A binder for this site on galactokinase from Chloroflexota had to solve two chemical problems at once. The largely helical surface offered methionine, alanine and leucine side chains to cover, but among them lay arginines, glutamates and glutamines, which are costly to strip of water unless they gain polar partners.

Target sequence: MSVRDIVLKTFQESFGEAPTLLARAPGRVNLIGEHTDYNDGFVLPAAIDRAVYVAASPRDDDRVSIVSVDFKGKTTFSLDELDDPDLPPWSKYPRGALWWLDEQGHILPGFNAVIGGDIPVGAGLSSSAAVEVVMIELGLALVGAEMSQTEKALGGVEVEHKFIGMPCGVMDQMASALGVANHALLIDCRSLEATPVPLPRGVSIVIMDTAKQRGLVDSEYAKRREQCEEAAEILEVEALRDATREQVEAARQQLGDVLYRRAKHVVSEDLRVQATIMALRANSLKTVGQALRESHASLRDDYEVSCYELDVIADIANQQPGCYGARMTGGGFGGCAVALVADEAVEAFVKSVGPAYTQKTKLTPQLYVCQAAAGSGVETL

Starting minibinder: MEESWEEMAELFIEYVINDDKEAFEKFMEVAKEAGISEDELIEMFKSQNVNLDEYILKMIEEFYS

The two are predicted to dock like this:
């Protein structure tokens, strides 16, 4: 039974009626373009065919009742109680989306809802962003309002910043809202423009969770951001997106080893995004794979954000028949890698990578075979 | 024509990976032989929403001049 069907069934069981709305928002994976976003650069994520679903029907009062399939809990609150610290922590993201819609001037009705998804939790596949976007989709449908997909995404970013209190870029919410089936999404992190890029047929996105816990990630991000700001200042550019390889090489002595390597990564990674897009349009998956491998090497050697586990799983994956290429994905220090694998090789790939990784690391990885999927939406039932 | 785009992608990634300016010059030669004008090549980079640095733009302009 699909998670979509479970959510619909749970709604009927919990509330004794059929839902009138079903909203959906996908998770995402970044194919290439890492640590470029806070440098005003480019990222190339894809929305994946793992999603959060919310089934809902309006109520005649101002009460909201939400059942979570994944957390096996229920909460009921008033729309006047969105910021109540005693409410279950899992409800904070749904409450934040409702808060944001209220801030935009929408008068929400009370409603009954069931929320559930199949985005692997804790794998860095943006389940929290998907919850923000799906709840915004739902709330807009409840009041009969329309909003661009970009505005929905930016609303999710504001929820994260102001209601949750966590800094984030725009990639997760943008990919969830604006994804296109069978496309990656090129995002310019300065202009916030998003451009769908077709993916070739016959290829699967395989996400590989190393089971390595990510420690000290926030402090390492702050350090990398500070180093990039310092490098940009030395190079006399607004952001590293604006620097050329020639400028970075010419300033090597002024930068010193560490800042030189950080700047080299960012400038080269933006170029690798360009090369990947050209290769995708040319249907050259071997060239795409080469860009993925070089991105991983740069993240390992120049940006220093990989780890043993990420290096091992990427190396194993890159050696598999039918794998075009693999790299770490996300901020690093653990978490996931991503591979592009020919559809006919996927079964053998999955059977081979897990045991080989476990032999070297003593960790049990999780592999998720995905396809690029459409962005968020809502349907009337 | 499809083979020309594939060769161009391969040459561009060699430029990216190795800082191989000769690969970029060959990339431009392949583009010109395939009938891609200077404006079309510049628009290709712009349509991918990639910031053209002054060096890449200057190289294209000089090659086509």
């Amino acid at each position: 039974m699909s998670v979509r069907d479970i959510v619909l069934k749970t709604f009927q069981e919990s509330f004794g009626e059929a839902p009138t709305l079903l909203a959906r928002a996908p998770g995402r994976v970044n194919l290439i373009g890492e640590h470029t976003d806070y440098n005003d650069g480019f990222v190339l994520p894809a929305a994946i065919d793992r999603a959060v679903y919310v089934a809902a029907s309006p109520r005649d009062d101002d009460r909201v009742s939400i059942v979570s399939v994944d957390f096996k809990g229920k909460t009921t609150f008033s729309l006047d109680e969105l910021d109540d610290p005693d409410l279950p922590p899992w409800s904070k993201y749904p409450r934040g989306a409702l808060w944001w819609l209220d801030e935009q001037g929408h008068i929400l009705p009370g409603f009954n809802a069931v929320i559930g998804g199949d985005i692997p939790v804790g794998a860095g596949l943006s389940s929290s962003a998907a919850v923000e976007v799906v709840m915004i989709e739902l709330g807009l449908a409840l009041v009969g309002a329309e909003m661009s997909q970009t505005e929905k995404a930016l609303g999710g970013v504001e929820v994260e910043h102001k209601f949750i209190g966590m800094p984030c870029g725009v990639m997760d919410q943008m990919a969830s809202a604006l994804g296109v089936a069978n496309h990656a999404l090129l995002i310019d992190c300065r202009s916030l423009e998003a451009t769908p890029v077709p993916l070739p047929r016959g290829v699967s996105i395989v996400i590989m969770d190393t089971a390595k816990q990510r420690g000290l990630v926030d402090s390492e991000y702050a350090k990398r951001r500070e180093q990039c700001e310092e490098a940009a200042e030395i190079l006399e550019v607004e952001a590293l997106r604006d620097a050329t390889r020639e400028q970075v090489e010419a300033a090597r002595q002024q930068l010193g080893d560490v800042l030189y390597r950080r700047a080299k990564h960012v400038v080269s990674e933006d170029l690798r995004v360009q090369a990947t897009i050209m290769a995708l349009r040319a249907n050259s998956l071997k060239t795409v794979g080469q860009a993925l491998r070089e991105s991983h090497a740069s993240l390992r050697d120049d940006y220093e954000v990989s780890c043993y586990e990420l290096d091992v799983i990427a190396d194993i994956a890159n050696q598999q028949p039918g794998c075009y290429g693999a790299r770490m994905t996300g901020g690093g220090f653990g978490g996931c890698a991503v591979a592009l694998v020919a559809d006919e090789a996927v079964e053998a790939f999955v059977k081979s990578v897990g045991p080989a990784y476990t032999q070297k690391t003593k960790l049990t990885p999780q592999l998720y075979v995905c396809q690029a999927a459409a962005g968020s939406g809502v349907e009337t039932l | 024509m499809e083979e020309s785009w594939e060769e161009m992608a391969e040459l561009f990634i060699e430029y990216v990976i190795n800082d191989d300016k000769e690969a970029f010059e060959k990339f431009m030669e392949v583009a010109k032989e395939a009938g891609i004008s200077e404006d079309e090549l510049i628009e290709m980079f712009k349509s991918q929403n990639v910031n053209l640095d002054e060096y890449i733009l200057k190289m294209i302009e000089e090659f086509y001049s």

Every structure and binding outcome here was computed; nothing was measured. Each mutant was built on the best design so far, the incumbent, and compared with it.

## Mutant 1: Glu6Val

Glu6, in the binder's first helix, only grazed the target's Ala282 and Ser284. Seemingly, the Glu6Val variant's predicted affinity was higher than that of the starting design, and it became the incumbent. Valine grazed the same two residues, so the contacts did not explain the gain.

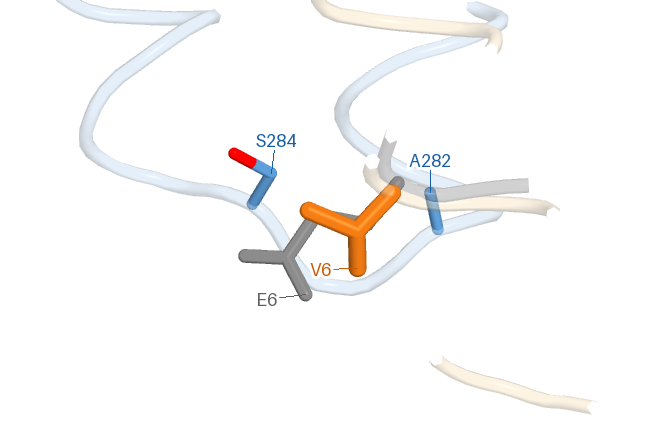
Glu6Val beside the target's Ala282 and Ser284, with the old side chain gray, the new one orange and target residues blue. Only one of the repeated predictions is pictured each time, with dashes for its possible hydrogen bonds; the text follows the consensus of the predictions, so the two can differ.

## Mutant 2: Asp19Leu + Tyr55Phe

The binder's loop residue Asp19 formed a salt bridge with the target's Arg245, while Tyr55, in the fourth helix, rested against the target's Glu246. Following Asp19Leu + Tyr55Phe, predicted binding was sharply reduced, and the pair was dropped.

Leu19 still touched Arg245, but the salt bridge disappeared, as did a hydrogen bond from the backbone of the binder's Tyr15 to that arginine. Phe55 contacted the target's Thr244 and Glu246. Depriving the arginine of polar partners was a plausible cause, though the missing tyrosine hydroxyl could also have mattered.

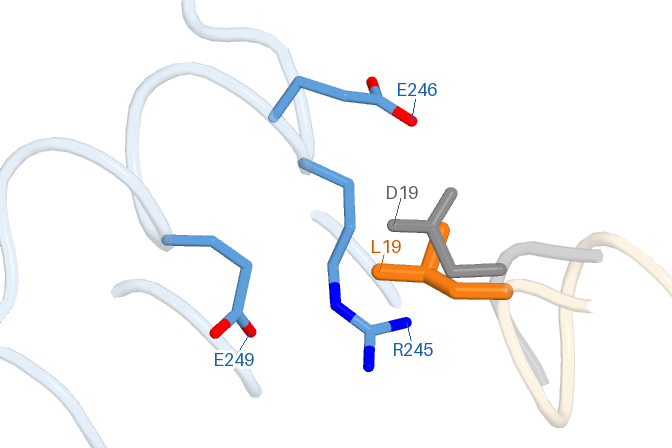
Asp19Leu with the target's Arg245, Glu246 and Glu249.

## Mutant 3: Phe45Ile

Phe45, in the binder's third helix, lay against the target's Met278. With Phe45Ile installed, the design was predicted to be a far inferior binder and was discarded. No reliable bound arrangement emerged, leaving no new contacts to inspect. Aromatic rings pair well with methionine's polarizable sulfur, and the shorter, branched isoleucine perhaps could not fill the same space.

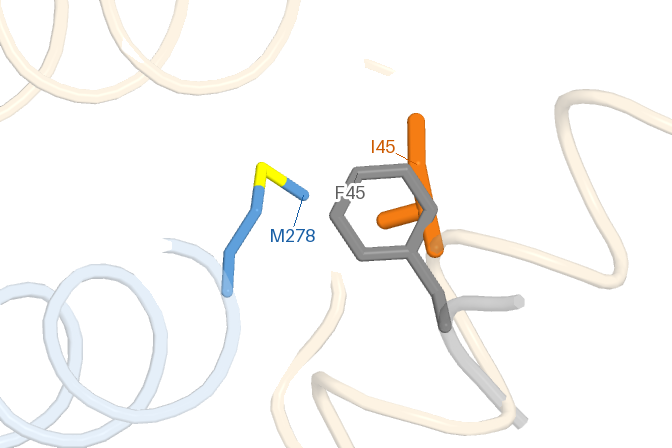
Phe45Ile and the target's Met278.

## Mutant 4: Glu10Met + Leu52Ile

In the binder's first helix, Glu10 brushed the target's Thr287; the loop residue Leu52 had no consistent target contact. Glu10Met + Leu52Ile weakened predicted affinity, so the incumbent stayed.

Met10 settled against the target's Ser284 and Thr287, while Ile52 remained uninvolved. The binder shifted, however: its Trp5 and Ile13 gained contacts around the target's Met278, but Ala9 lost Met278 and Ala279, and Phe12 lost Ala275. The new packing may not have repaid what was displaced.

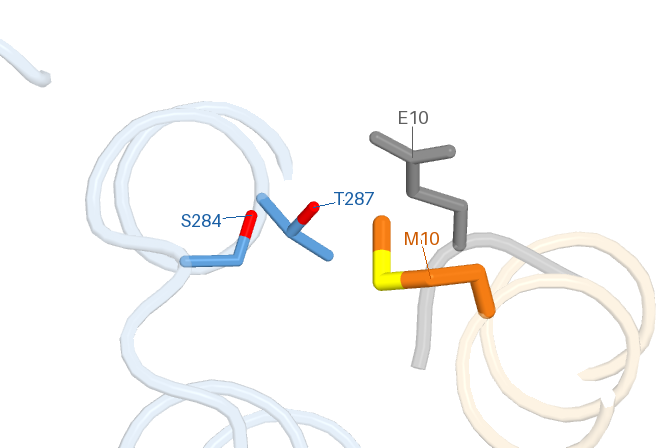
Glu10Met with the target's Ser284 and Thr287.

## Mutant 5: Trp5Phe + Ala9Asn

Both positions lay in the binder's first helix, where Trp5 skimmed the target's Ala282 and Ala9 sat against Met278 and Ala279. Computed affinity for Trp5Phe + Ala9Asn was higher than the incumbent's, and both substitutions were carried forward.

Phe5 made no lasting target contact, and Asn9 kept only Met278. The binder moved, bringing its Ile13 onto the target's Met278 and Ala279 and away from Gln290 and Ala291. Its Val16 gained the target's Ala275 as Phe12 lost it. This reseating might have helped, but mutant 4 had shown a partly similar shift, so the explanation remained uncertain.

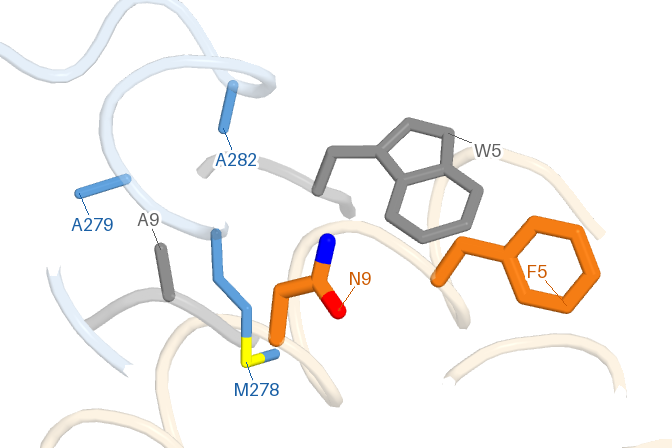
Trp5Phe and Ala9Asn with the target's Met278, Ala279 and Ala282.

## Mutant 6: Val16Leu + Asp19Asn + Asn51Tyr

The binder's first-helix Val16 touched the target's Leu271 and Ala275 and hydrogen-bonded through its backbone to Arg245, Asp19's salt-bridge partner. Asp19 also sat near the target's like-charged Glu246. The binder's loop residue Asn51 contacted the target's Phe42 and hydrogen-bonded to Gln274 through both side chain and backbone. Following Val16Leu + Asp19Asn + Asn51Tyr, modelled binding was enhanced, making this the incumbent.

Leu16 kept valine's contacts and also reached Gln274. Asn19 hydrogen-bonded to Arg245, remaining a polar partner, unlike the earlier leucine, while presumably easing repulsion from Glu246. Tyr51 lay against Phe42 and Gln274 and retained the backbone bond. Any of the three could have driven the gain.

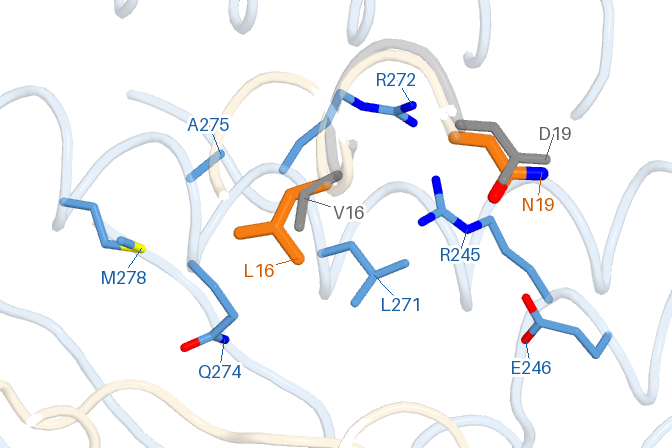
Val16Leu and Asp19Asn amid target residues including Arg245, Glu246, Leu271, Gln274 and Ala275.

## Mutant 7: Phe12Trp + Tyr55Met

The binder's first-helix Phe12 leaned on the target's Met278, and Tyr55 on Thr244 and Glu246. With Phe12Trp + Tyr55Met installed, the design was expected to be a much poorer binder and was rejected.

Both replacements kept those partners, but the binder's Phe45, Val50 and Ile17 lost the target's Met278, Ile277 and Ala291, respectively. The bulkier tryptophan may have crowded its neighbors, although removing Tyr55 was again a possible cause.

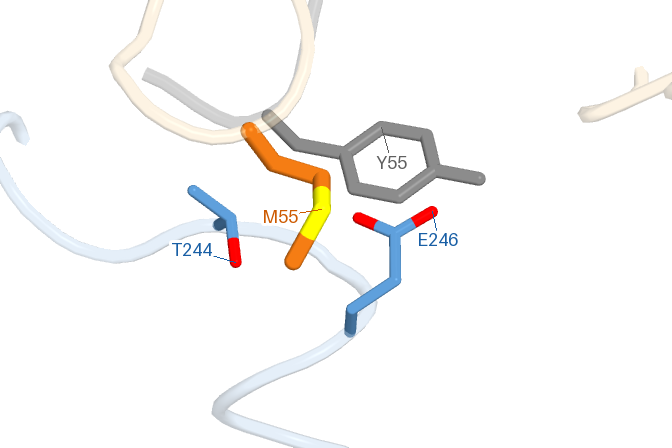
Tyr55Met with the target's Thr244 and Glu246.

## Mutant 8: Val50His

Val50, in a binder loop, nestled against the target's Ile277 and Met278. Val50His greatly weakened predicted affinity and was not kept.

His50 found no stable target contact. The binder's Phe45 also lost Met278, and its Asn49 lost both the target's Thr195 and a hydrogen bond to Arg281. A larger, polar ring apparently fitted this hydrophobic spot poorly and dislodged the loop.

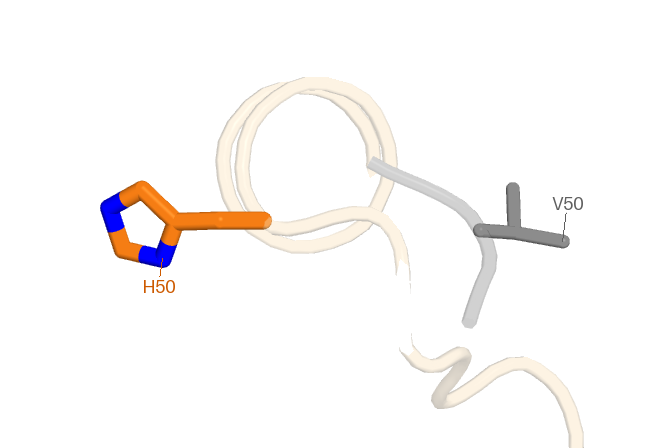
Val50His, with the old binder superimposed on the new pose and no target residue near enough to draw.

## Mutant 9: Ile17Leu + Gln48Met

The binder's first-helix Ile17 spanned the target's Ala275, Gln290, Ala291 and Glu294; its third-helix Gln48 made a backbone hydrogen bond to the target's Arg281. Predicted affinity for Ile17Leu + Gln48Met was about the same as that of the incumbent, which remained.

Leu17 exchanged Glu294 for the target's Arg272, Met48 kept the backbone bond and added packing against Arg281, and the binder's Leu16 lost Leu271. These small trades may have canceled out.

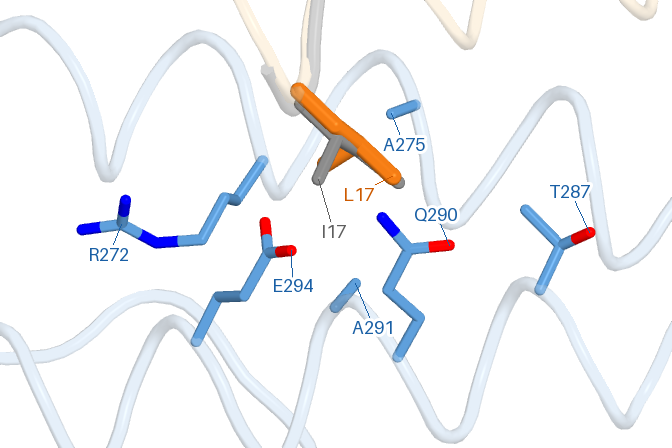
Ile17Leu among the target's Arg272, Ala275, Thr287, Gln290, Ala291 and Glu294.

## Mutant 10: Tyr51Phe

The binder's Tyr51 touched the target's Phe42 and Gln274, bonding to the latter through its backbone. Following Tyr51Phe, computed binding was essentially unaltered, and tyrosine stayed. Phenylalanine reproduced every contact, suggesting that the hydroxyl contributed little.

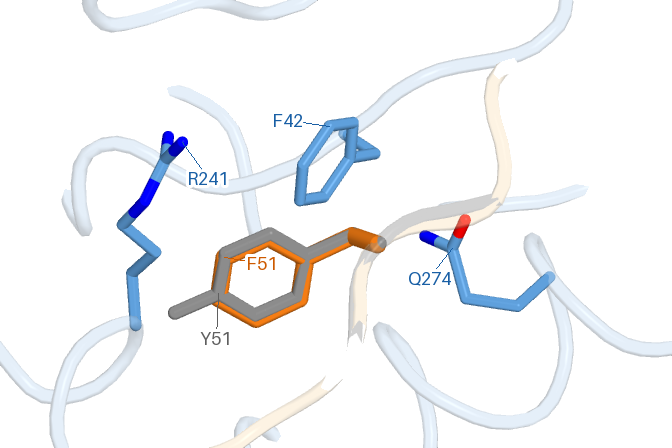
Tyr51Phe with the target's Phe42, Arg241 and Gln274.

## Mutant 11: Asn9Val + Asn49Ile

The binder's Asn9 now only skirted the target's Met278 and Ala282, while its loop residue Asn49 touched Thr195 and hydrogen-bonded to Arg281. With Asn9Val + Asn49Ile installed, the model predicted a markedly inferior binder, and neither substitution was retained.

Val9 stayed peripheral. Ile49 moved onto the target's Gln274 and Met278, and the binder's Val50 left Ile277 and Met278 for the target's Leu186. Although the backbone of the binder's Ser47 picked up Arg281, the loop's rearrangement probably cost more than it returned.

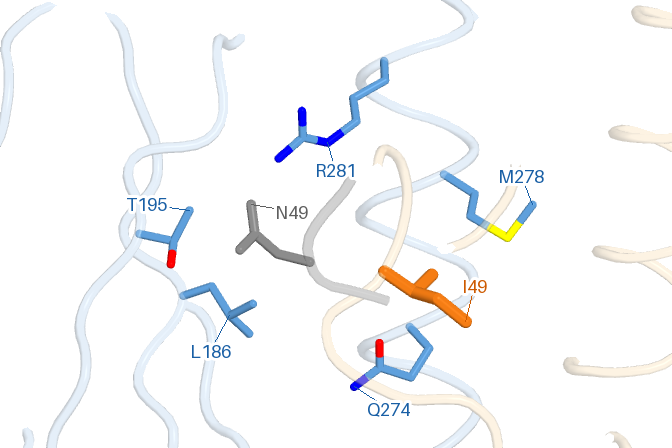
Asn49Ile with the target's Leu186, Thr195, Gln274, Met278 and Arg281.

## Mutant 12: Ile13Thr + Tyr51His

The binder's Ile13 covered the target's Ala275, Met278, Ala279 and Thr287, and Tyr51 met Phe42 and Gln274. Ile13Thr + Tyr51His left predicted affinity roughly as it was, so the incumbent held.

Thr13 lost only Ala279. His51 kept Phe42 and the backbone bond but no longer packed against Gln274. A new hydrogen bond from the binder's Asn9 to the Met278 backbone may have offset these losses.

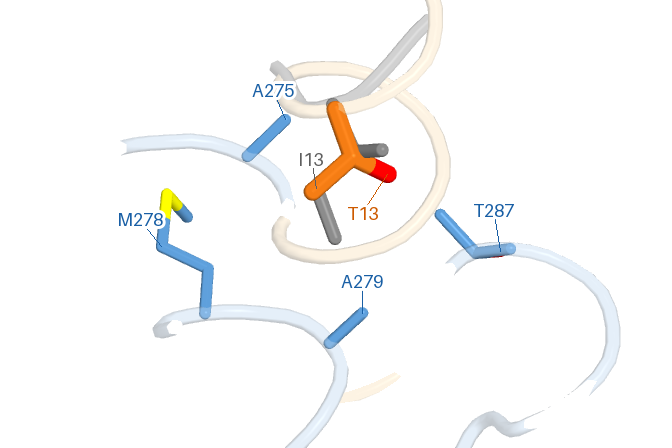
Ile13Thr with the target's Ala275, Met278, Ala279 and Thr287.

## Mutant 13: Ile13Leu + Ile17Ala + Asn18Thr

The binder's Ile13 and Ile17 together covered a target strip from Ala275 to Glu294, while the adjacent Asn18 lightly touched Arg245 and Gln290. The modelled affinity of Ile13Leu + Ile17Ala + Asn18Thr was far lower than the incumbent's, and it was set aside.

No dependable complex was predicted. Alanine probably left a gap that leucine at position 17 had been able to fill, though the other substitutions could have contributed.

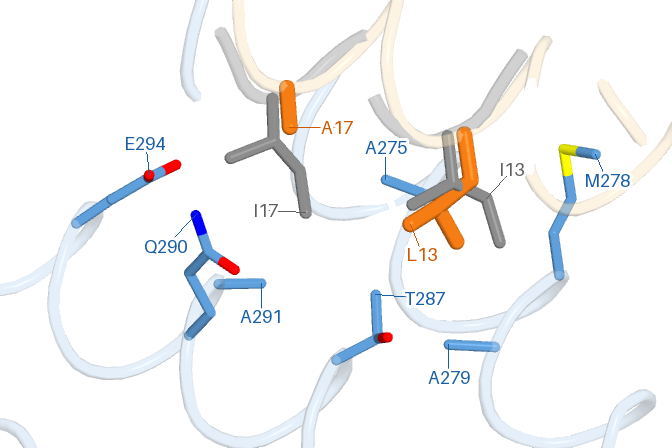
Ile13Leu and Ile17Ala with target residues including Ala275, Met278, Gln290, Ala291 and Glu294.

## What the target favored

The best design was mutant 6, carrying Trp5Phe + Glu6Val + Ala9Asn + Val16Leu + Asp19Asn + Asn51Tyr. It had a confidently modelled interface and was predicted to bind far better than the starting design.

Final sequence: MEESFVEMNELFIEYLINNDKEAFEKFMEVAKEAGISEDELIEMFKSQNVYLDEYILKMIEEFYS

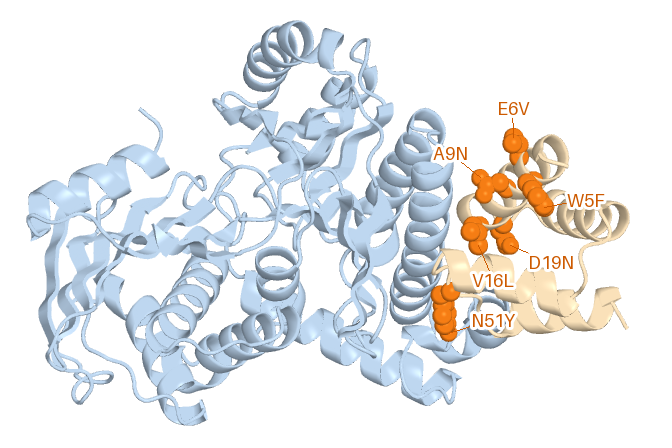
The final complex, with the target pale blue, the binder pale orange and the substituted side chains as orange spheres.

The predictions favored a close hydrophobic fit around the target's Met278, supplied by the binder's Phe12, Ile13, Phe45 and Val50. Single substitutions gave the clearest lessons: keep the aromatic ring at 45, keep 50 compact and nonpolar, and use either tyrosine or phenylalanine at 51. Combined substitutions suggested substantial aliphatic side chains at 16 and 17 near the target's Ala275, with threonine tolerated at 13.

The target's arginines appeared to want polar partners: the binder's Asn19 and the backbone at 15 and 16 for Arg245, and Asn49 and the backbone at 48 for Arg281. The predictions argued, less conclusively, against hydrophobic replacements at 19 or 49, enlarging Phe12, shortening Ile17 or giving up Tyr55.